# A nanobody against a SWIM-type domain-containing protein

The surface we are looking at combines a helix near the start of the chain, a later helix with the loop that follows it, and a set of strands. It belongs to our target, a SWIM-type domain-containing protein from a Thorarchaeota archaeon, and the binder covering it was a nanobody. Every structure and binding effect here was computed, not measured, and may be mistaken.

The target: MVLNMHEANMIAEPEISQETIQYFRDRYGNRFIRALRAVEEGNVKLYTFQPSGTSLWVVSGREHDYLVMPSVFCSCRSFYQDVVIARKAPFCYHLLAQRIAEIRGQYKTINESDSARRSLLAMLRNAV

The starting nanobody: EVQLVESGGGLVQAGGSLRLSCVASGIIIRLRLMAWYRQPPGNERDWVATIQGDNINYADSVKGRFTVSRDNAKNTLYLQMNSLEPEDTATYYCWDGPRSIWGQGTLVTVSS

Computed backbone of the complex, before any changes:
């Protein structure tokens, strides 16, 4: 799970205190700083599809866009190498960015028809 | 785990009112993209209203009759339905956009 409910409540506060920033920096290191920057720079997007009611999260990096499945998966290399294989980290910064954005309501919402979902997924697979 | 539980449906005469509730768990609804949908018997699911923060939008067919609100302390989303008409008969669903979660629905039947 990316951030428990206590941590989610800390992130949900209208103004994130310096004590909260220090807590997350101590616990998650640079992943927290990168994640917060990604949210603030508008790099977290939520695609919603109708009529199915399905959603997809996308986090933009410097060169690529990454598919993020909350708390489960990110299509980035760091997730595969550092989280799955080496088990050096509990999650990549993209997963953390998605979680922060979701809690704070700070993301771009893009509403599409279900027919557009297949094209989006194909584009994400080809870019990675 | 995100769960949404709707309640408050029932049988009501045309012109009547009902208030539906959607109790959420596993999420904080204050800033969350959420919606009400309805599915009339034998028909496709129709959008009713969407809320995110202070922004609320309604389908034209319910505008002026239905009102969305929430209670952040109870983590509960509401749909106040007034001046009900037989065509409002449907199963009403609460939806969470960020996690693609639907409640199980609550049936509203409006008799003529």
């Amino acid at each position: 799970m990316v951030l428990n409910m206590h941590e989610a409540n800390m992130i949900a506060e209208p103004e994130i205190s310096q004590e909260t920033i220090q807590y997350f920096r101590d616990r998650y290191g640079n992943r927290f700083i990168r994640a917060l920057r990604a949210v603030e720079e508008g790099n977290v997007k939520l695609y919603t599809f109708q009529p199915s009611g399905t959603s997809l999260w996308v986090v933009s990096g410097r060169e690529h866009d990454y598919l993020v499945m909350p708390s489960v998966f990110c299509s980035c290399r760091s997730f595969y190498q550092d989280v799955v294989i080496a088990r050096k980290a509990p999650f990549c910064y993209h997963l953390l960015a998605q979680r922060i954005a979701e809690i704070r309501g700070q993301y771009k919402t893009i509403n599409e028809s279900d027919s557009a979902r297949r094209s989006l997924l194909a584009m994400l697979r080809n870019a990675v | 785990e995100v769960q949404l539980v709707e309640s408050g449906g029932g049988l009501v005469q045309a012109g009547g009112s009902l208030r539906l509730s959607c109790v959420a768990s596993g999420i904080i609804i204050r800033l969350r993209l959420m919606a009400w949908y309805r599915q009339p018997p034998g028909n496709e699911r129709d959008w009713v209203a969407t809320i995110q923060g202070d922004n609320i939008n309604y389908a034209d067919s319910v505008k002026g009759r239905f009102t969305v609100s929430r209670d952040n302390a109870k983590n509960t989303l509401y749909l106040q339905m007034n001046s009900l008409e037989p065509e409002d008969t449907a199963t009403y669903y609460c939806w969470d956009g960020p996690r693609s979660i639907w409640g199980q629905g609550t049936l509203v039947t409006v008799s003529s």

Numbering runs sequentially along each chain, with no antibody scheme. Each design made one replacement in the baseline, meaning the best binder up to that point.

## CDR2 and CDR1 at the helices and loop

We begin in CDR2 with G53N, and the predicted verdict was beneficial. The binder's glycine had made no steady contact, and the asparagine only brushed the target's Gly105. Elsewhere, binder Ile28 settled against target Ala8 and Asn9, and binder Gln52 hydrogen-bonded to target Thr109, while binder Trp102 lost its bond to the backbone of target Ser52. The benefit may therefore have come from a small reseating of the nanobody. Asn53 entered the baseline.

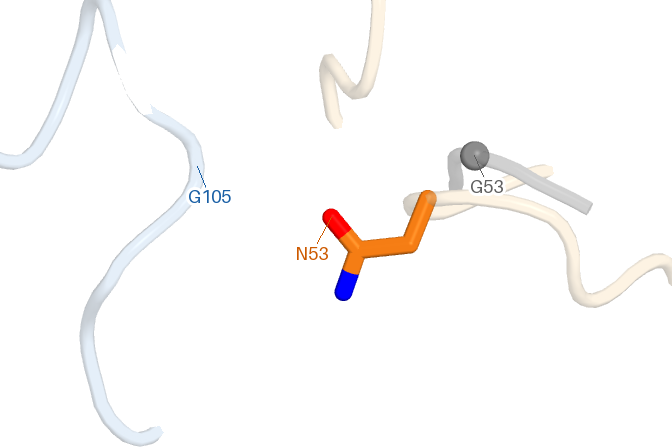
G53N near target Gly105, with the old side chain in gray, the new one in orange and target residues in blue. Each close-up shows one of several predicted models, with close polar atoms joined by dashes; the discussion ignores those that don't recur across predictions.

With G26S, in CDR1, the binder was predicted to grip the target less well. Glycine and serine alike only grazed the target's Met5, so the contacts offered no explanation. Gly26 stayed.

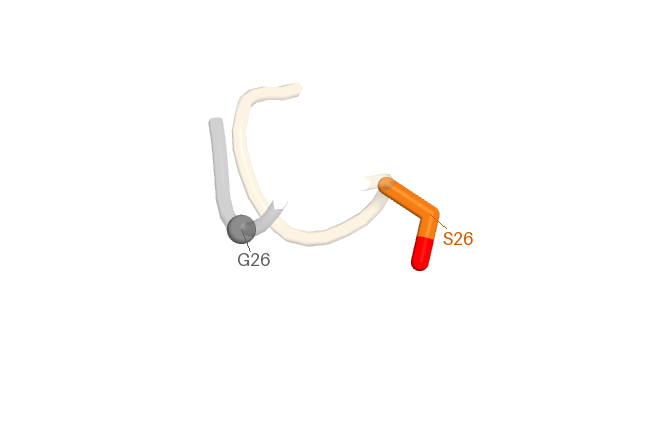
G26S, with the old binder laid onto the new pose and no target residue near enough to draw.

L31F, also in CDR1, was a computed improvement on the baseline. Leucine had made only glancing contact with the target's Arg104 and Gly105, whereas phenylalanine packed against Ala12 and Arg104. The broader ring plausibly spanned the space between the two helices. Two hydrogen bonds to the target's backbone also formed, from binder Asn53 to Gly105 and from binder Trp102 back to Ser52. Phe31 was carried forward.

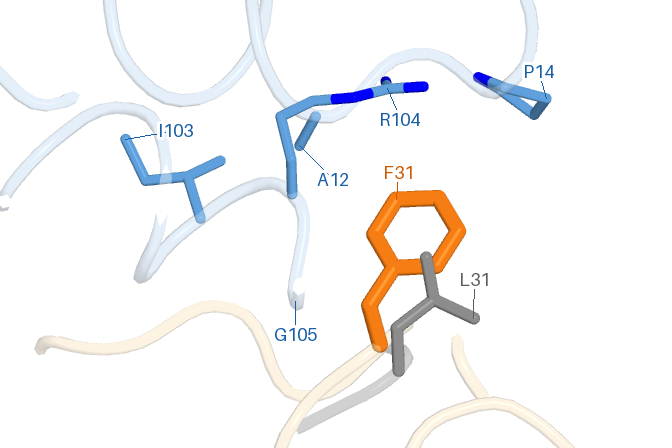
L31F among target Ala12, Pro14, Ile103, Arg104 and Gly105.

## The strands and the target's loop around Gly105

For G97D, in CDR3, the predicted verdict was severely detrimental. The binder's glycine had used its backbone to hydrogen-bond with the target's Ser55. The aspartate variant gave no reliable pose, so we cannot say what its contacts became. Perhaps a backbone lying so close to a strand left no room for a charged side chain. The glycine was kept.

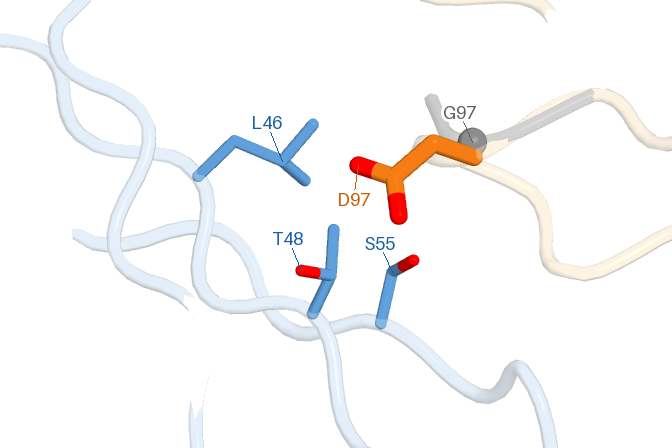
G97D laid onto the earlier design's pose, beside target Leu46, Thr48 and Ser55.

With N53T, the modelled grip was about the same. Asparagine's hydrogen bond to the backbone of target Gly105 gave way to a faint touch from threonine, which suggests that this bond contributed little. The baseline kept Asn53.

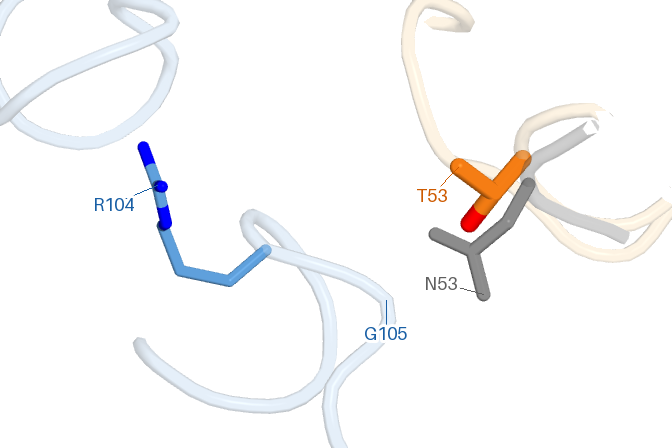
N53T beside target Arg104 and Gly105.

## Around the target's Glu102 and Tyr107

R32P, in CDR1, was a large predicted regression from the baseline. The binder's arginine had both packed against the target's Glu102 and formed a salt bridge with it. Proline did neither and merely skimmed Tyr107. Binder Pro98 also came off Glu102, and binder Ile28 off Ala8 and Ala12, although new packing appeared at the target's Gln50 and Leu46. Losing the arginine's close fit to Glu102 probably contributed, and proline may also have constrained the loop. Arg32 remained.

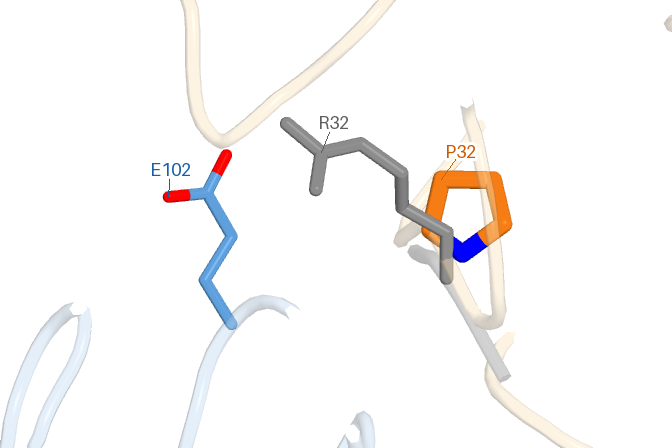
R32P and the target's Glu102.

Then came Q52H, in CDR2, which was judged beneficial for predicted binding. The binder's glutamine had by now only a loose association with the target's Tyr107 and Thr109. Histidine hydrogen-bonded to the backbone of Gly105 and packed against both Gly105 and Tyr107. A compact ring with polar nitrogens can do both jobs, which may be why it suited this loop. His52 joined Asn53 and Phe31 in the baseline.

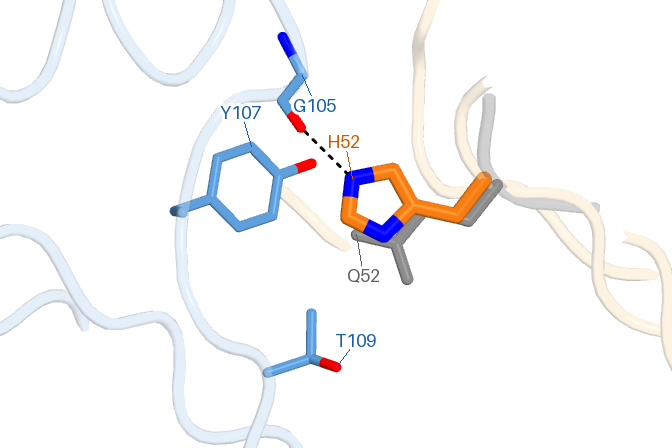
Q52H with target Gly105, Tyr107 and Thr109.

With R30E, in CDR1, the binder was expected to hold the target far less well. Arginine had hydrogen-bonded to the backbone of target Ala12 and rested against Pro14, while glutamate scarcely reached Ile103. Binder Ile28 and Phe31 both lost Ala12, although binder Leu33 gained packing and a backbone hydrogen bond at target Tyr107. Arginine can donate a hydrogen bond to a backbone carbonyl and glutamate ordinarily cannot, so the loop may have lost an anchor. We kept Arg30.

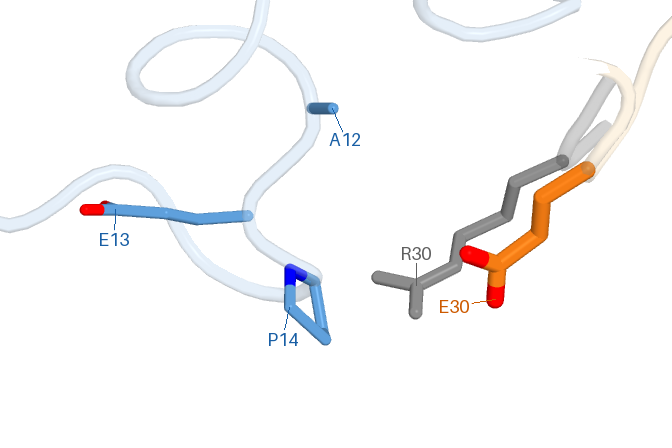
R30E next to target Ala12, Glu13 and Pro14.

H52Y fell far below the baseline in predicted binding. Tyrosine preserved the histidine's contacts with the target's Gly105 and Tyr107, and it added a hydrogen bond to the Tyr107 backbone and packing against Thr109. Those contacts did not explain the loss. The larger ring may have carried some hidden strain, and the lesson is that a richer set of contacts need not mean a better design. His52 stayed.

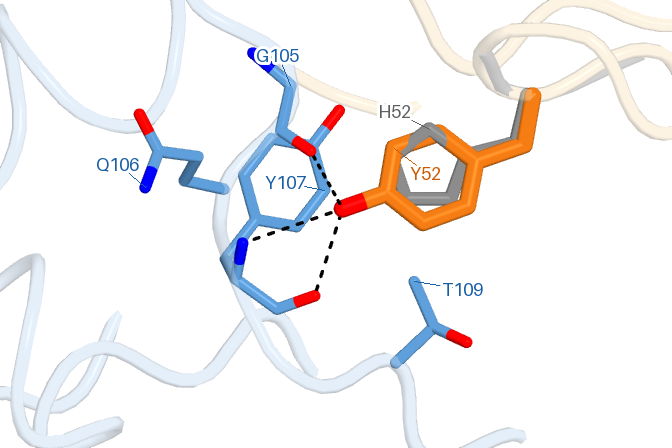
H52Y with target Gly105, Gln106, Tyr107 and Thr109.

## CDR3 across the strands and helix

For R99Y, the computed verdict was inconsequential. The binder's Arg99 had packed against the target's Pro70 and Glu102 and made a salt bridge with Glu102, but it also sat near the like charge of the target's own Arg99. Tyrosine kept the packing and hydrogen-bonded to both charged residues, and binder Leu33 again engaged target Tyr107. Giving up an attraction and a repulsion together may have roughly balanced out. The baseline kept its arginine.

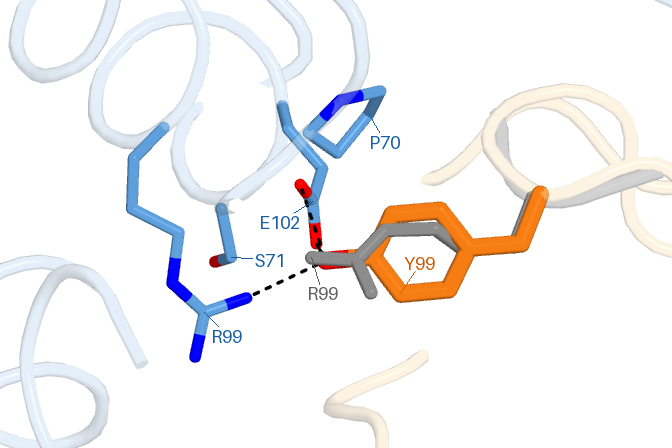
R99Y among target Pro70, Ser71, Arg99 and Glu102.

With P98I, the predicted grip was much weaker. The binder's proline had nestled against the target's Leu46, Trp57 and Glu102, with a backbone hydrogen bond to Trp57. Isoleucine retained only the packing on Glu102. Farther away, binder Tyr37 lost its bond to target Gln50, and binder Trp95 lost its packing on target Thr48 and its bond to the backbone of target Gly53. Proline's rigid ring probably shaped CDR3 to lie along the strands, something a hydrophobic side chain alone could not supply. Pro98 was retained.

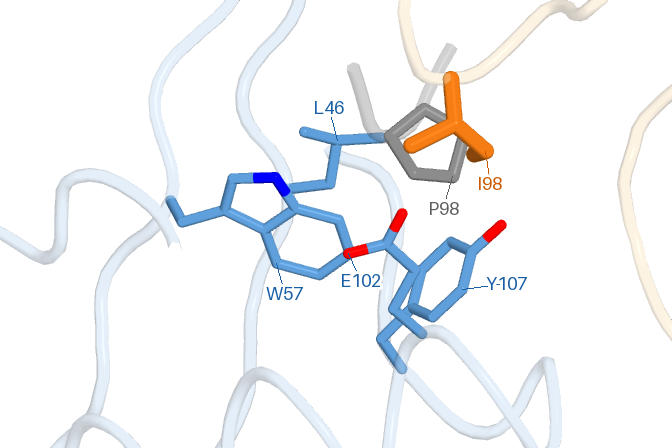
P98I with target Leu46, Trp57, Glu102 and Tyr107.

## CDR1 on the target's first helix

I28G was a step back from the baseline in the predictions. The binder's isoleucine had covered the target's Met5, Ala8, Asn9 and Ala12, and glycine made no lasting contact. Binder Phe31 also slipped off Ala12, while binder Leu33 gained packing and a hydrogen bond at target Tyr107. Small alanines leave room on a helix face for a partner's nonpolar side chain, and glycine had nothing to put there. Ile28 stayed.

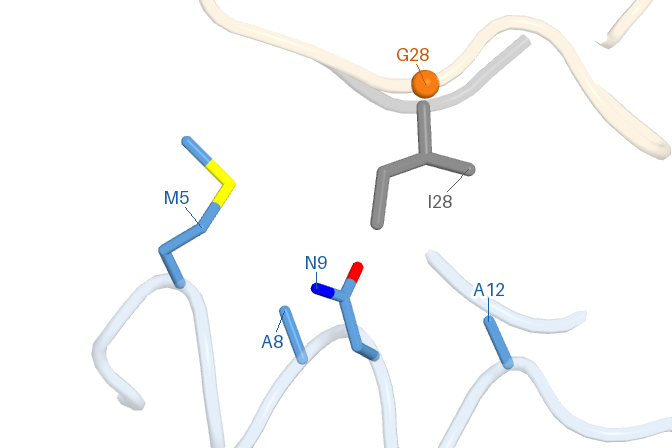
I28G facing target Met5, Ala8, Asn9 and Ala12.

The predicted verdict on I28S was detrimental. Serine also failed to keep any of the isoleucine's contacts with that helix. Binder Phe31 again lost target Ala12 and binder Arg99 stopped packing on target Glu102, though the backbone bond from binder Leu33 to target Tyr107 appeared. Taken together, the two replacements suggested that this position needed nonpolar bulk, and the isoleucine remained.

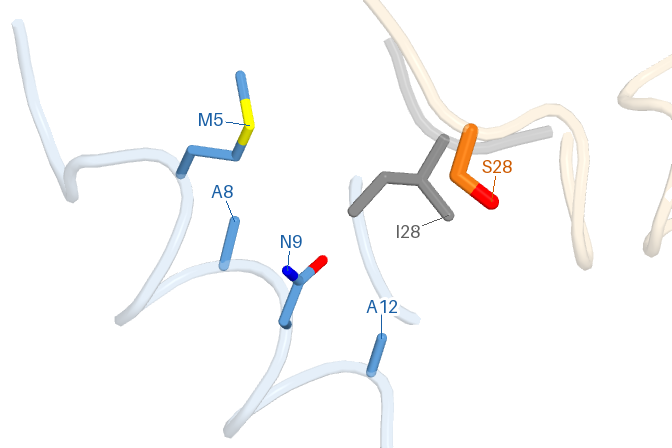
I28S facing target Met5, Ala8, Asn9 and Ala12.

## Around the target's later helix

With R99L, the binder was modelled to grip about as well as before. Leucine packed only against the target's Pro70, giving up the arginine's packing and salt bridge at Glu102 along with its closeness to the target's Arg99. Like tyrosine, it suggested that charge was dispensable here, and Pro70 was the contact all three side chains shared. The baseline was unchanged.

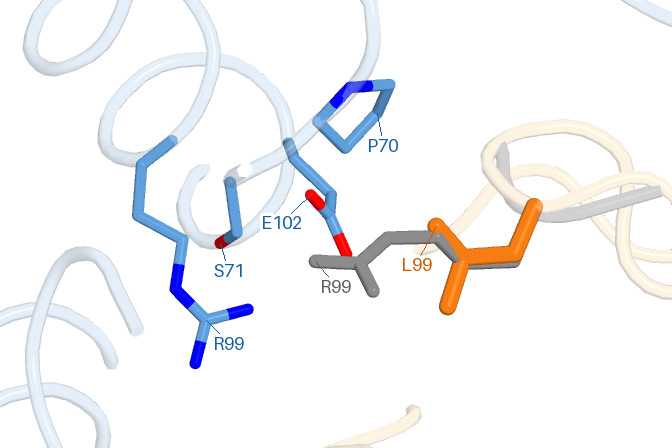
R99L among target Pro70, Ser71, Arg99 and Glu102.

F31V was a predicted regression from the baseline. Phenylalanine had reached both Ala12 and Arg104 of the target, whereas valine packed against Arg104 and Gly105, and binder Ile28 lost Ala12 as well. Like the original leucine, valine apparently could not bridge the two helices. Phe31 was kept.

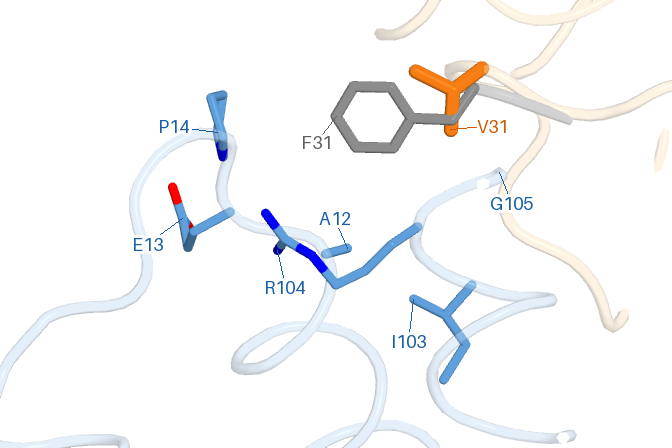
F31V among target Ala12, Glu13, Pro14, Ile103, Arg104 and Gly105.

For N53R, the predicted effect was negligible. Asparagine had bonded to the backbone of target Gly105. Arginine packed against that residue and bonded to the backbone of Arg104 instead, bringing its charge near that positive side chain. With asparagine, threonine and arginine all faring alike, no particular contact seemed necessary here. Asn53 stayed.

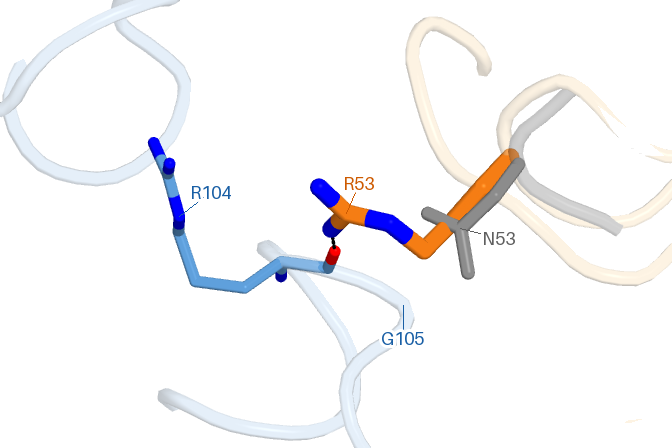
N53R beside target Arg104 and Gly105.

With R32K, the computed grip was far weaker. Lysine kept the salt bridge to the target's Glu102 but lacked the arginine's packing against it. Binder Trp102 lost its bond to the backbone of target Ser52, while binder Leu33 gained one to target Tyr107. Positive charge alone was evidently not enough. Since proline had lost the same packing, the reach and flat guanidinium group of arginine may have been what mattered, and Arg32 remained.

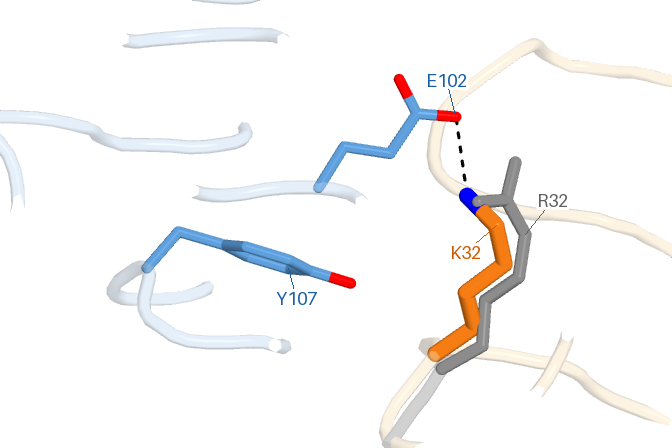
R32K with target Glu102 and Tyr107.

## What this target wants from a binder

The best design carried G53N, L31F and Q52H. It was predicted to bind far better than the starting nanobody, and its interface was modelled with confidence.

Its sequence: EVQLVESGGGLVQAGGSLRLSCVASGIIIRFRLMAWYRQPPGNERDWVATIHNDNINYADSVKGRFTVSRDNAKNTLYLQMNSLEPEDTATYYCWDGPRSIWGQGTLVTVSS

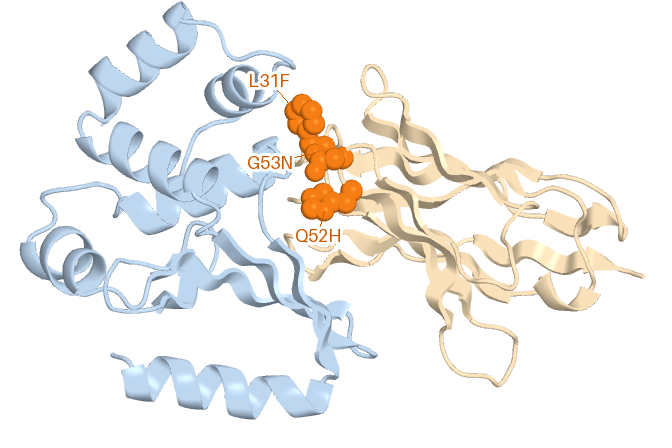
The whole final complex, with the target in pale blue, the binder in pale orange and the side chains that differ from the start as orange spheres.

So what did the predictions favor? In the binder's CDR1, they favored nonpolar bulk at Ile28 against the first helix, Arg30 bonding to the backbone of target Ala12, an aromatic Phe31 spanning target Ala12 and Arg104, and specifically arginine at position 32 against target Glu102. Gly26 was preferred to serine, for reasons that stayed unclear. In CDR2, they favored the compact, polar ring of His52 against target Gly105 and Tyr107.

Along the strands, they favored keeping the binder's Gly97 and Pro98, whose backbones bonded to target Ser55 and Trp57. Binder Tyr37, Trp95, Ser100 and Trp102 also contacted this region but were never varied. Binder position 53 accepted asparagine, threonine or arginine, and position 99 accepted arginine, tyrosine or leucine.

The predictions argued against shrinking the binder's side chains at 28 or 31, putting an acid at 30 or 97, exchanging Arg32 for lysine or proline, enlarging His52 to tyrosine, and trading Pro98 for isoleucine. Throughout, they appeared to reward the right shape at a few positions more than extra contacts or matching charge alone.